The starting design is a 63-residue minibinder that lays two helices against its target, a precorrin methylase from Rhodobacterales (possibly a single domain of it).

Target: MEGGLPCGAMECHAMIIAGFGYRKNVQFESLQDVYQSLCDHHRLALQDFFGVATHVDKAQNPALQSLSKHLNLSIIAVPQSEIDLQNTQSHSPLSLQHYNTGSLSEAAALAAAGENSYLLGHRMVSKDGLATCALAKGEK

Starting binder: NRRKLERKMRALKLIFKKEMQKINKIILKRGKKDPKMYLKLLKIQNKFHRQFRKEMRALRKAA

Computed backbone of the complex, before any changes:
């Protein structure tokens, strides 16, 4: 059985932001699925996270509120003006259509992580296709 | 010395995370009953988050 997982030599404590994009009908299970997939992929624990982020217009969604309560991670609502400033790796037609960004999940994570933030790997999509999650960390 | 600074910054991050978790619980409870209050409280929470990042930058500069 493998023990605890280091986040890296110097900067593994409570600074990762999980950014989310999703359809209006998303379920809690979709958000939890994609969050957990990223945690498994990067070998991260809940203690490595500061909060969850999304566009301010999505912050009232009951599935996200349920995820925030379940994980005990604060919701960071990102205004459109901050979304517009972020450079994303991905190009999602839905994100471009609705939020003028290549990826809402990536942009929200980068904005919430702060100045000189960077993405951890690639975003992931939930099994049902309704939710996307990306991870970001602030300046080293 | 860097080791003391790193311990101080880690402690501050954890304290701030716990305070934000307390605030988040209040916001979620109020959001079920009052969507306008929910958004107002989220704006206040965002102000605290920005202030925290400012303080962490100041500590890095002092190193």
């Amino acid at each position: 059985m493998e023990g605890g997982l280091p986040c890296g030599a110097m900067e593994c404590h409570a600074m990762i932001i999980a950014g989310f994009g999703y359809r209006k009908n998303v379920q809690f299970e979709s958000l939890q699925d994609v969050y957990q997939s990223l945690c498994d992929h990067h070998r991260l624990a809940l203690q490595d996270f500061f909060g969850v982020a999304t566009h301010v217009d999505k912050a009232q969604n009951p599935a996200l509120q349920s995820l925030s309560k379940h994980l005990n991670l604060s919701i960071i609502a990102v205004p459109q003006s901050e979304i517009d400033l972020q450079n994303t790796q991905s190009h999602s037609p839905l994100s471009l259509q609705h939020y003028n960004t290549g990826s809402l999940s990536e942009a929200a994570a980068l904005a919430a992580a702060g100045e000189n933030s960077y993405l951890l790997g690639h975003r992931m999509v939930s099994k049902d296709g309704l939710a996307t999650c990306a991870l970001a960390k602030g300046e080293k | 010395n860097r080791r003391k600074l790193e311990r101080k910054m880690r402690a501050l991050k954890l304290i701030f995370k716990k305070e934000m978790q307390k605030i988040n619980k209040i916001i979620l409870k109020r959001g079920k009953k009052d969507p306008k209050m929910y958004l107002k409280l989220l704006k206040i929470q965002n102000k605290f988050h920005r202030q925290f990042r400012k303080e962490m930058r100041a500590l890095r500069k002092a190193a």

The first helix runs past target Met15 and Phe50, the strand around Ile75, and the helix bearing Gln65 and Lys69. The second reaches from target Gln60 to Glu82 and Ala112. Residues belong to the binder unless marked as the target's. All structures and outcomes here are computed predictions, untested by experiment.

## Positions 17 and 20

Lys17 lies against target Phe50 and hydrogen-bonds to the target backbone at Phe49, while Met20's backbone bonds to target Ser74. What do Lys17His and Met20Phe do together?

The variant is predicted to bind much worse, with no reliable pose. Rings may fit poorly where flexible chains sat, though either mutation could be responsible.

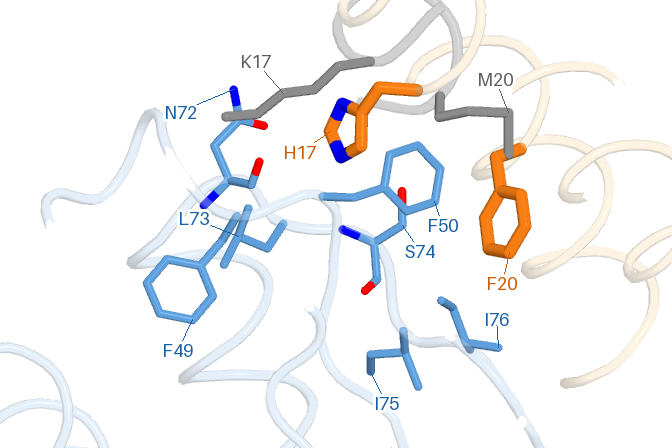
Lys17His and Met20Phe near target Phe49, Phe50 and Ser74, with old side chains gray, new ones orange and target residues blue. In every panel, a dashed line is a polar contact in that particular model; the discussion ignores those that don't recur across predictions.

## Positions 28 and 57

Leu28 rests on target Gln65, Ser68 and Lys69, and Arg57 grazes target Glu115. How does Leu28Ala with Arg57Ile fare?

Predicted affinity falls sharply, and the binder's placement becomes uncertain. Alanine probably leaves a gap, but losing arginine's charge may also matter.

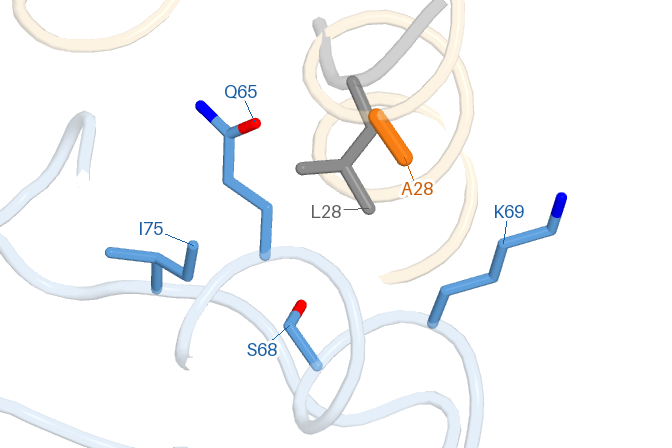
Leu28Ala beside target Gln65, Ser68 and Lys69.

## Position 25

Lys25 only brushes target Asn72. Does Lys25Met make a difference?

It gives a far poorer predicted binder, with no dependable pose. So faint a contact cannot explain this; the positive charge may matter.

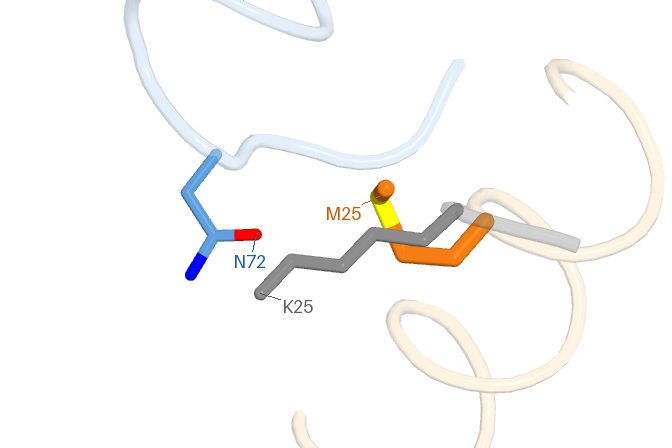
Lys25Met near target Asn72.

## Position 14

Leu14 has no lasting contact with the target. What follows from Leu14Met?

Predicted affinity is about unchanged. Methionine finds no steady partner either, so the swap probably leaves the interface alone.

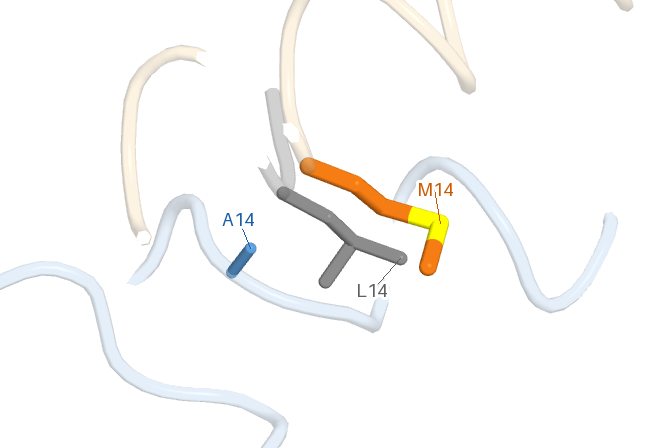
Leu14Met near target Ala14.

## An aromatic ring at 28

The running best is still the starting design, with Leu28 against target Gln65, Ser68 and Lys69. How does Leu28Trp suit that spot?

This variant is predicted to bind far worse and has no trustworthy placement. The large indole ring may crowd the target helix.

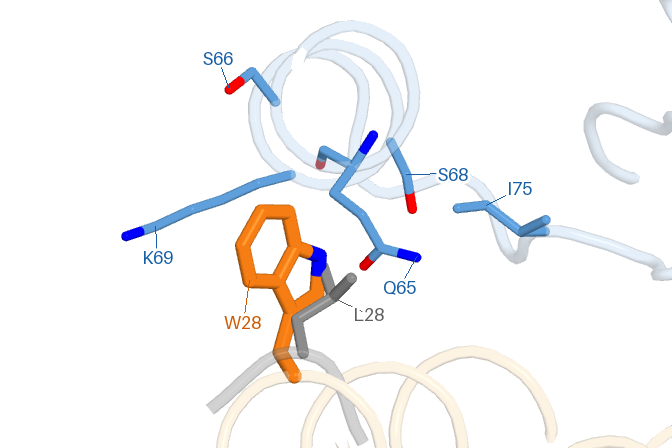
Leu28Trp beside target Gln65, Ser68 and Lys69.

## An isomer at 28

Leu28Ile keeps the side chain's size but moves its branch. What happens against the same target helix?

Predicted affinity drops steeply. Ile28 keeps only target Lys69, and a new contact between Phe52 and target Met15 does not compensate. Leucine's shape seems to matter as well as its hydrophobicity.

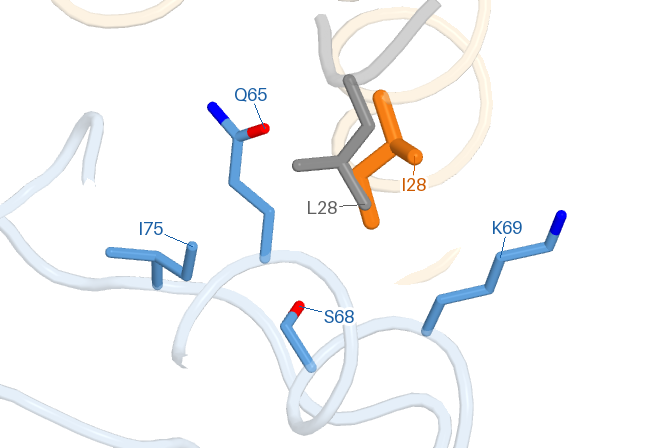
Leu28Ile beside target Gln65, Ser68 and Lys69.

## Position 21

Gln21 leans on target Asn72 and hydrogen-bonds to its backbone. What does Gln21Met bring?

The result is a much poorer predicted binder. Met21 still touches target Asn72 and gains a backbone bond to target Ser74, while Phe52 meets target Phe50. However, the bond to Asn72 disappears, Leu28 leaves target Ser68, and Tyr38 stops packing against target Gln65. Glutamine's amide probably helps align the helix.

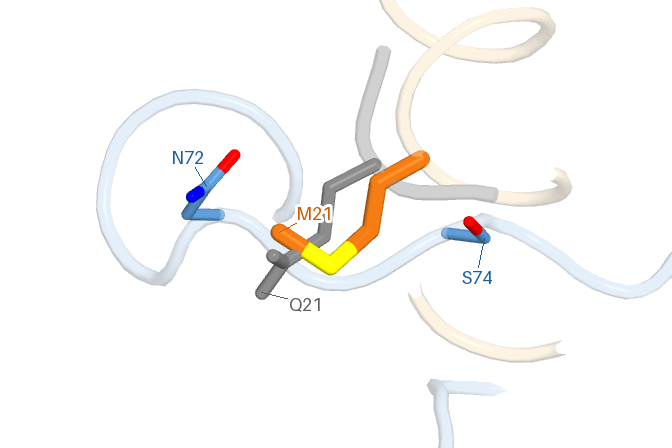
Gln21Met with target Asn72 and Ser74.

## Positions 38 and 42

Tyr38 sits against target Ala59, Gln60 and Gln65, hydrogen-bonding to Gln65 and the Ala59 backbone. Leu42 skims target Ala59, Ile75 and Ala77. What comes of Tyr38Trp with Leu42Val?

The pair is predicted to bind better and becomes the running best. Trp38 gives up the hydrogen bonds but covers target Val56, Ala59 and Gln60, while Val42 just reaches target Ala77. Phe52 gains target Phe50, and Leu28 loses target Ser68. The broader ring may bury more nonpolar surface, with valine making room, but their contributions cannot be separated.

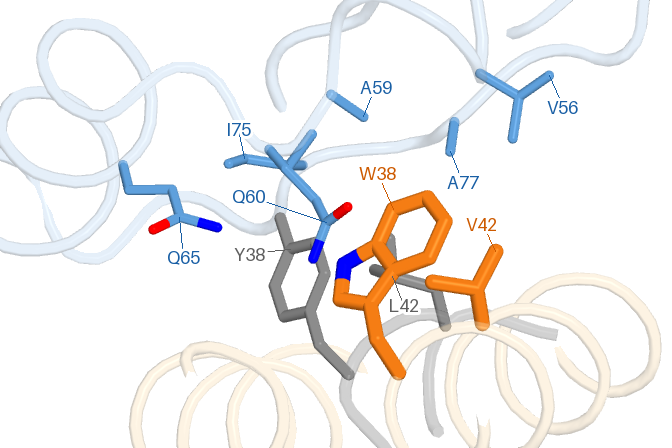
Tyr38Trp and Leu42Val with target Val56, Ala59, Gln60 and Ala77.

## Positions 17 and 60

Lys17 still meets target Phe49 and Phe50. Arg60 now lies along target Glu139 and bonds to the target backbone at Glu139 and Lys140. How do Lys17Glu and Arg60Val affect this?

Predicted affinity falls a long way, and no clear pose emerges. Both remove a positive hydrogen-bond donor, so either could be costly.

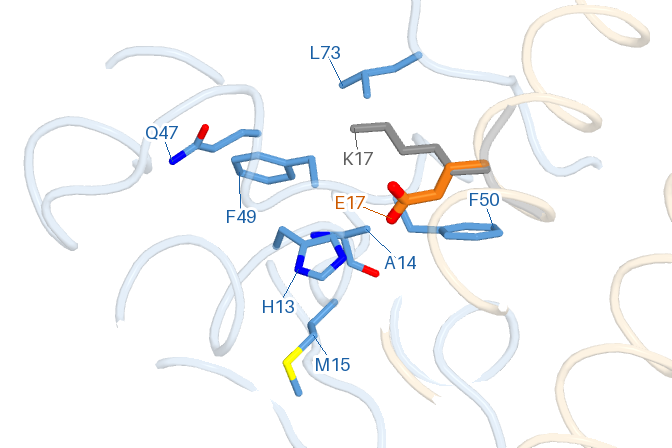
Lys17Glu near target Met15, Phe49 and Phe50.

## A charge at 28

Leu28 now touches target Gln65 and Lys69. What does Leu28Asp do beside that lysine?

The variant is predicted to bind much worse, without a settled pose. Any attraction to the lysine apparently cannot replace leucine's nonpolar fit.

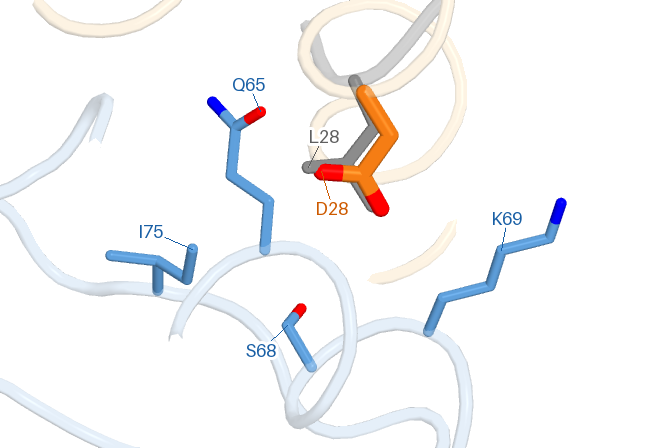
Leu28Asp beside target Gln65 and Lys69.

## Positions 31 and 60

Gly31 is in faint contact with target Gln60, and Arg60 holds the target's tail at Glu139 and Lys140. Where do Gly31Gln and Arg60Leu lead?

They make a far poorer predicted binder. Gln31 bonds to the target's Gln60 backbone and Gln65, but Leu60 merely grazes target Lys140 and Trp38 loses target Val56. Those losses may outweigh the new bonds.

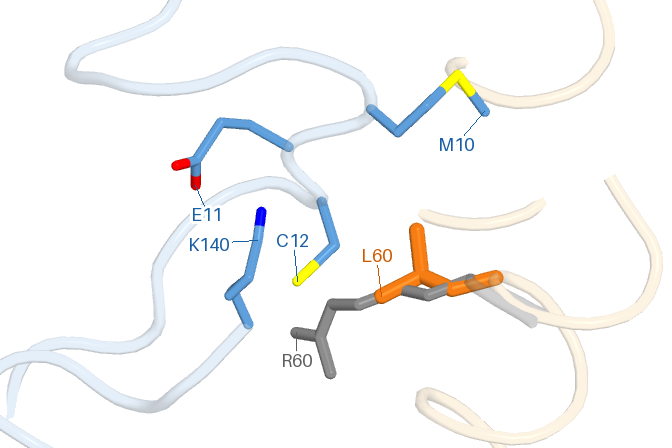
Arg60Leu near target Glu11 and Lys140.

## Positions 42 and 60

Val42 lightly touches target Ala77, while Arg60 bonds to the target's tail. What is the effect of Val42Asp with Arg60Val?

Predicted affinity plunges, leaving the pose unresolved. Aspartate may be costly to bury, and valine cannot make arginine's bonds. Arg60 is never changed alone, so its share remains uncertain.

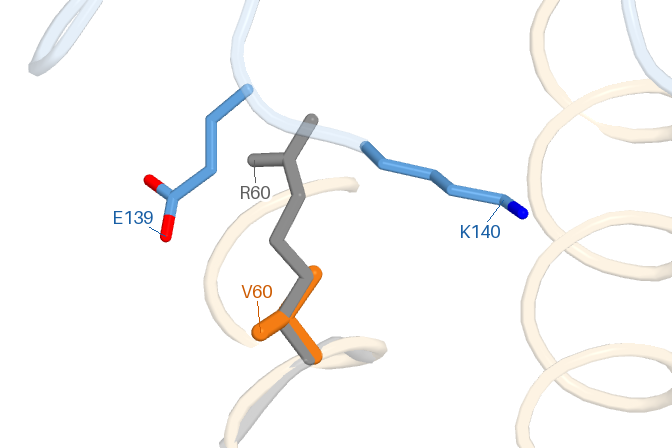
Arg60Val beside target Glu139 and Lys140.

## Positions 20 and 45

Met20 now rests on target Phe50 and keeps its backbone bond to target Ser74. Gln45 skirts target Ser74 and Ile75. How does Met20Phe with Gln45Arg turn out?

It is predicted to bind far worse, with no convincing placement. Extra bulk may crowd the target strand. Met20Phe appears in two poor variants, though neither isolates it.

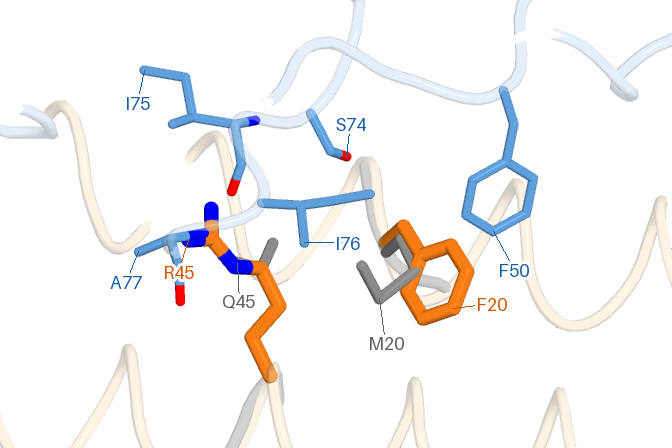
Met20Phe and Gln45Arg with target Phe50, Ser74 and Ile75.

## Positions 28 and 38

Leu28 contacts target Gln65 and Lys69, and Trp38 covers target Val56, Ala59 and Gln60. What if Leu28Trp accompanies Trp38His?

Predicted affinity is much lower, and the pose is uncertain. Leu28Trp was already damaging alone, so this says little about histidine.

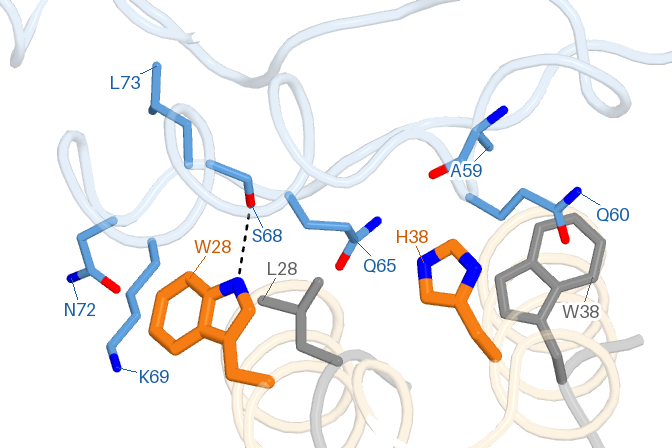
Leu28Trp and Trp38His near target Ala59, Gln60, Gln65 and Lys69.

## Position 49

His49 nestles among target Phe50, Ile76 and Ala112, now also bonding to the Ala112 backbone. What does His49Ala change?

The variant is a much poorer predicted binder, lacking a reliable pose. A methyl group presumably cannot fill the ring's space, and it offers no hydrogen bond.

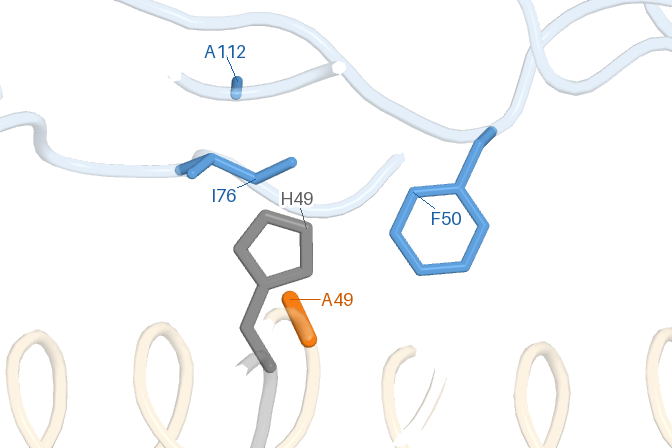
His49Ala with target Phe50, Ile76 and Ala112.

## Position 24

Asn24 lies on target Ser74 and hydrogen-bonds to target Ser68 and the target's Ile75 backbone. How does the longer amide of Asn24Gln compare?

It is predicted to bind about as well, and Asn24 stays. Gln24 keeps the Ile75 bond and rests on target Ser74 and Ile75, but loses target Ser68. The backbone bonds from Met20 and Gln21 to target Ser74 also go. Added packing may offset the lost bonds.

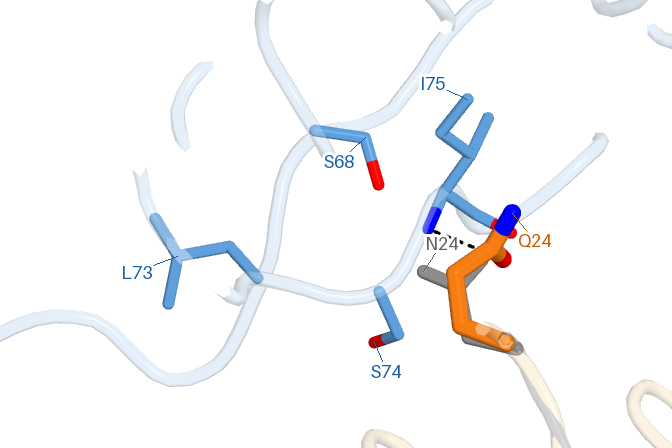
Asn24Gln with target Ser68, Ser74 and Ile75.

## Position 13

Lys13 lies against target Met15. What happens with Lys13Phe?

Predicted affinity rises, and this variant becomes the running best. Phe13 keeps target Met15 and adds target Phe49 and Phe50, while Met20 settles against target Ser74. An aromatic ring likely suits this hydrophobic patch better than a charged chain.

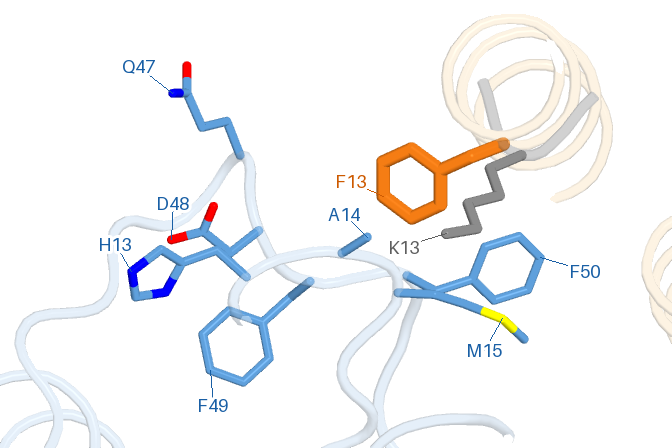
Lys13Phe with target Met15, Phe49 and Phe50.

## Another side chain at 25

Lys25 still hardly reaches target Asn72. What does Lys25Arg do?

Predicted affinity holds roughly level, so lysine stays. Arg25 makes the same faint contact. Set beside Lys25Met, this suggests that charge or polarity matters here more than direct contact.

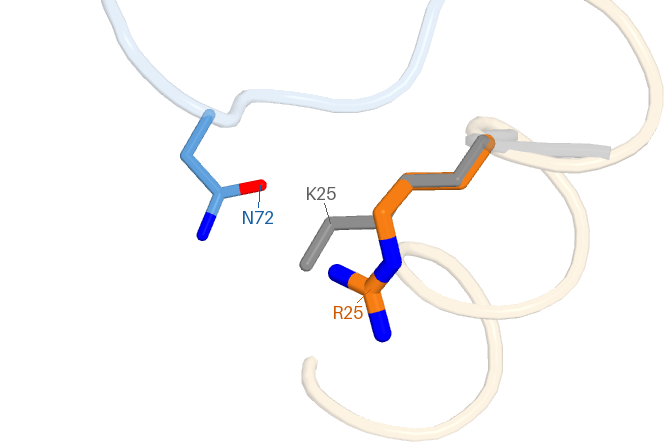
Lys25Arg near target Asn72.

## Positions 38 and 57

Trp38 covers target Val56, Ala59 and Gln60, and Arg57 now forms a salt bridge with target Glu115. How do Trp38Gln and Arg57His fare?

The variant is predicted to bind worse. Gln38 only hydrogen-bonds to target Gln60, and His57 trades the salt bridge for a hydrogen bond to target Glu139. Arg53 gains target Gly114, but Asn46 loses its bond to the target's Ala77 backbone. Both the lost ring and the lost charge may contribute.

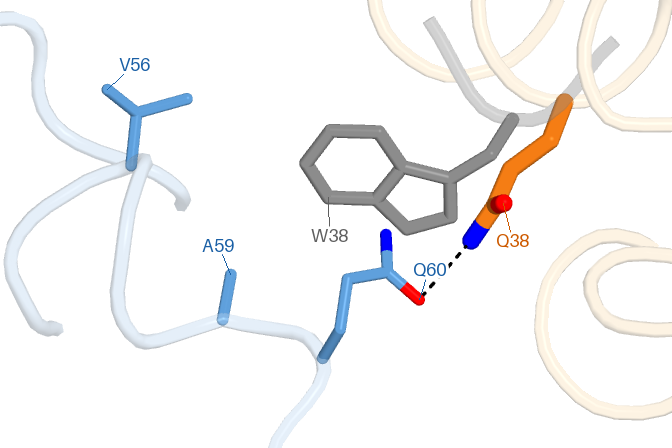
Trp38Gln with target Val56, Ala59 and Gln60.

## What this target favors

The best design overall carries Lys13Phe, Tyr38Trp and Leu42Val. It is predicted to bind far better than the start, with a confidently modelled interface.

Final binder: NRRKLERKMRALFLIFKKEMQKINKIILKRGKKDPKMWLKLVKIQNKFHRQFRKEMRALRKAA

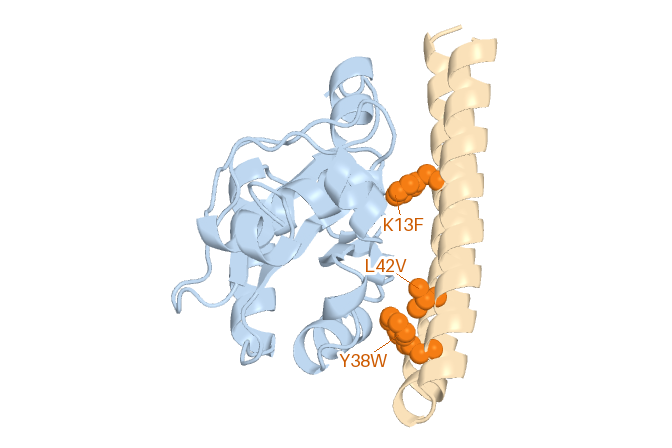
The final complex, with the target pale blue, the binder pale orange and side chains that differ from the start as orange spheres.

The predictions favor nonpolar cover around target Met15, Phe49 and Phe50, supplied by Phe13, Phe16, Met20 and Phe52. They also favor Trp38, paired with Val42, over target Val56, Ala59 and Gln60. Leucine suits position 28 better than any replacement tried, and His49 offers both a ring and a hydrogen bond near target Ala112.

Polar side chains grip the target's exposed backbone: Lys17 at Phe49, Gln21 at Asn72, Asn24 (or glutamine) at Ile75, and Asn46 at Ala77. Arg53, Arg57 and Arg60 meet target Glu82, Glu115 and Glu139 respectively, and position 25 appears to prefer lysine or arginine.

The predictions argue against reshaping Leu28, shrinking His49, or putting methionine at 21 or 25. On evidence from paired mutations only, they also discourage replacing Lys17, Arg57 or Arg60, enlarging Met20, shrinking Trp38, or placing an acid at 42.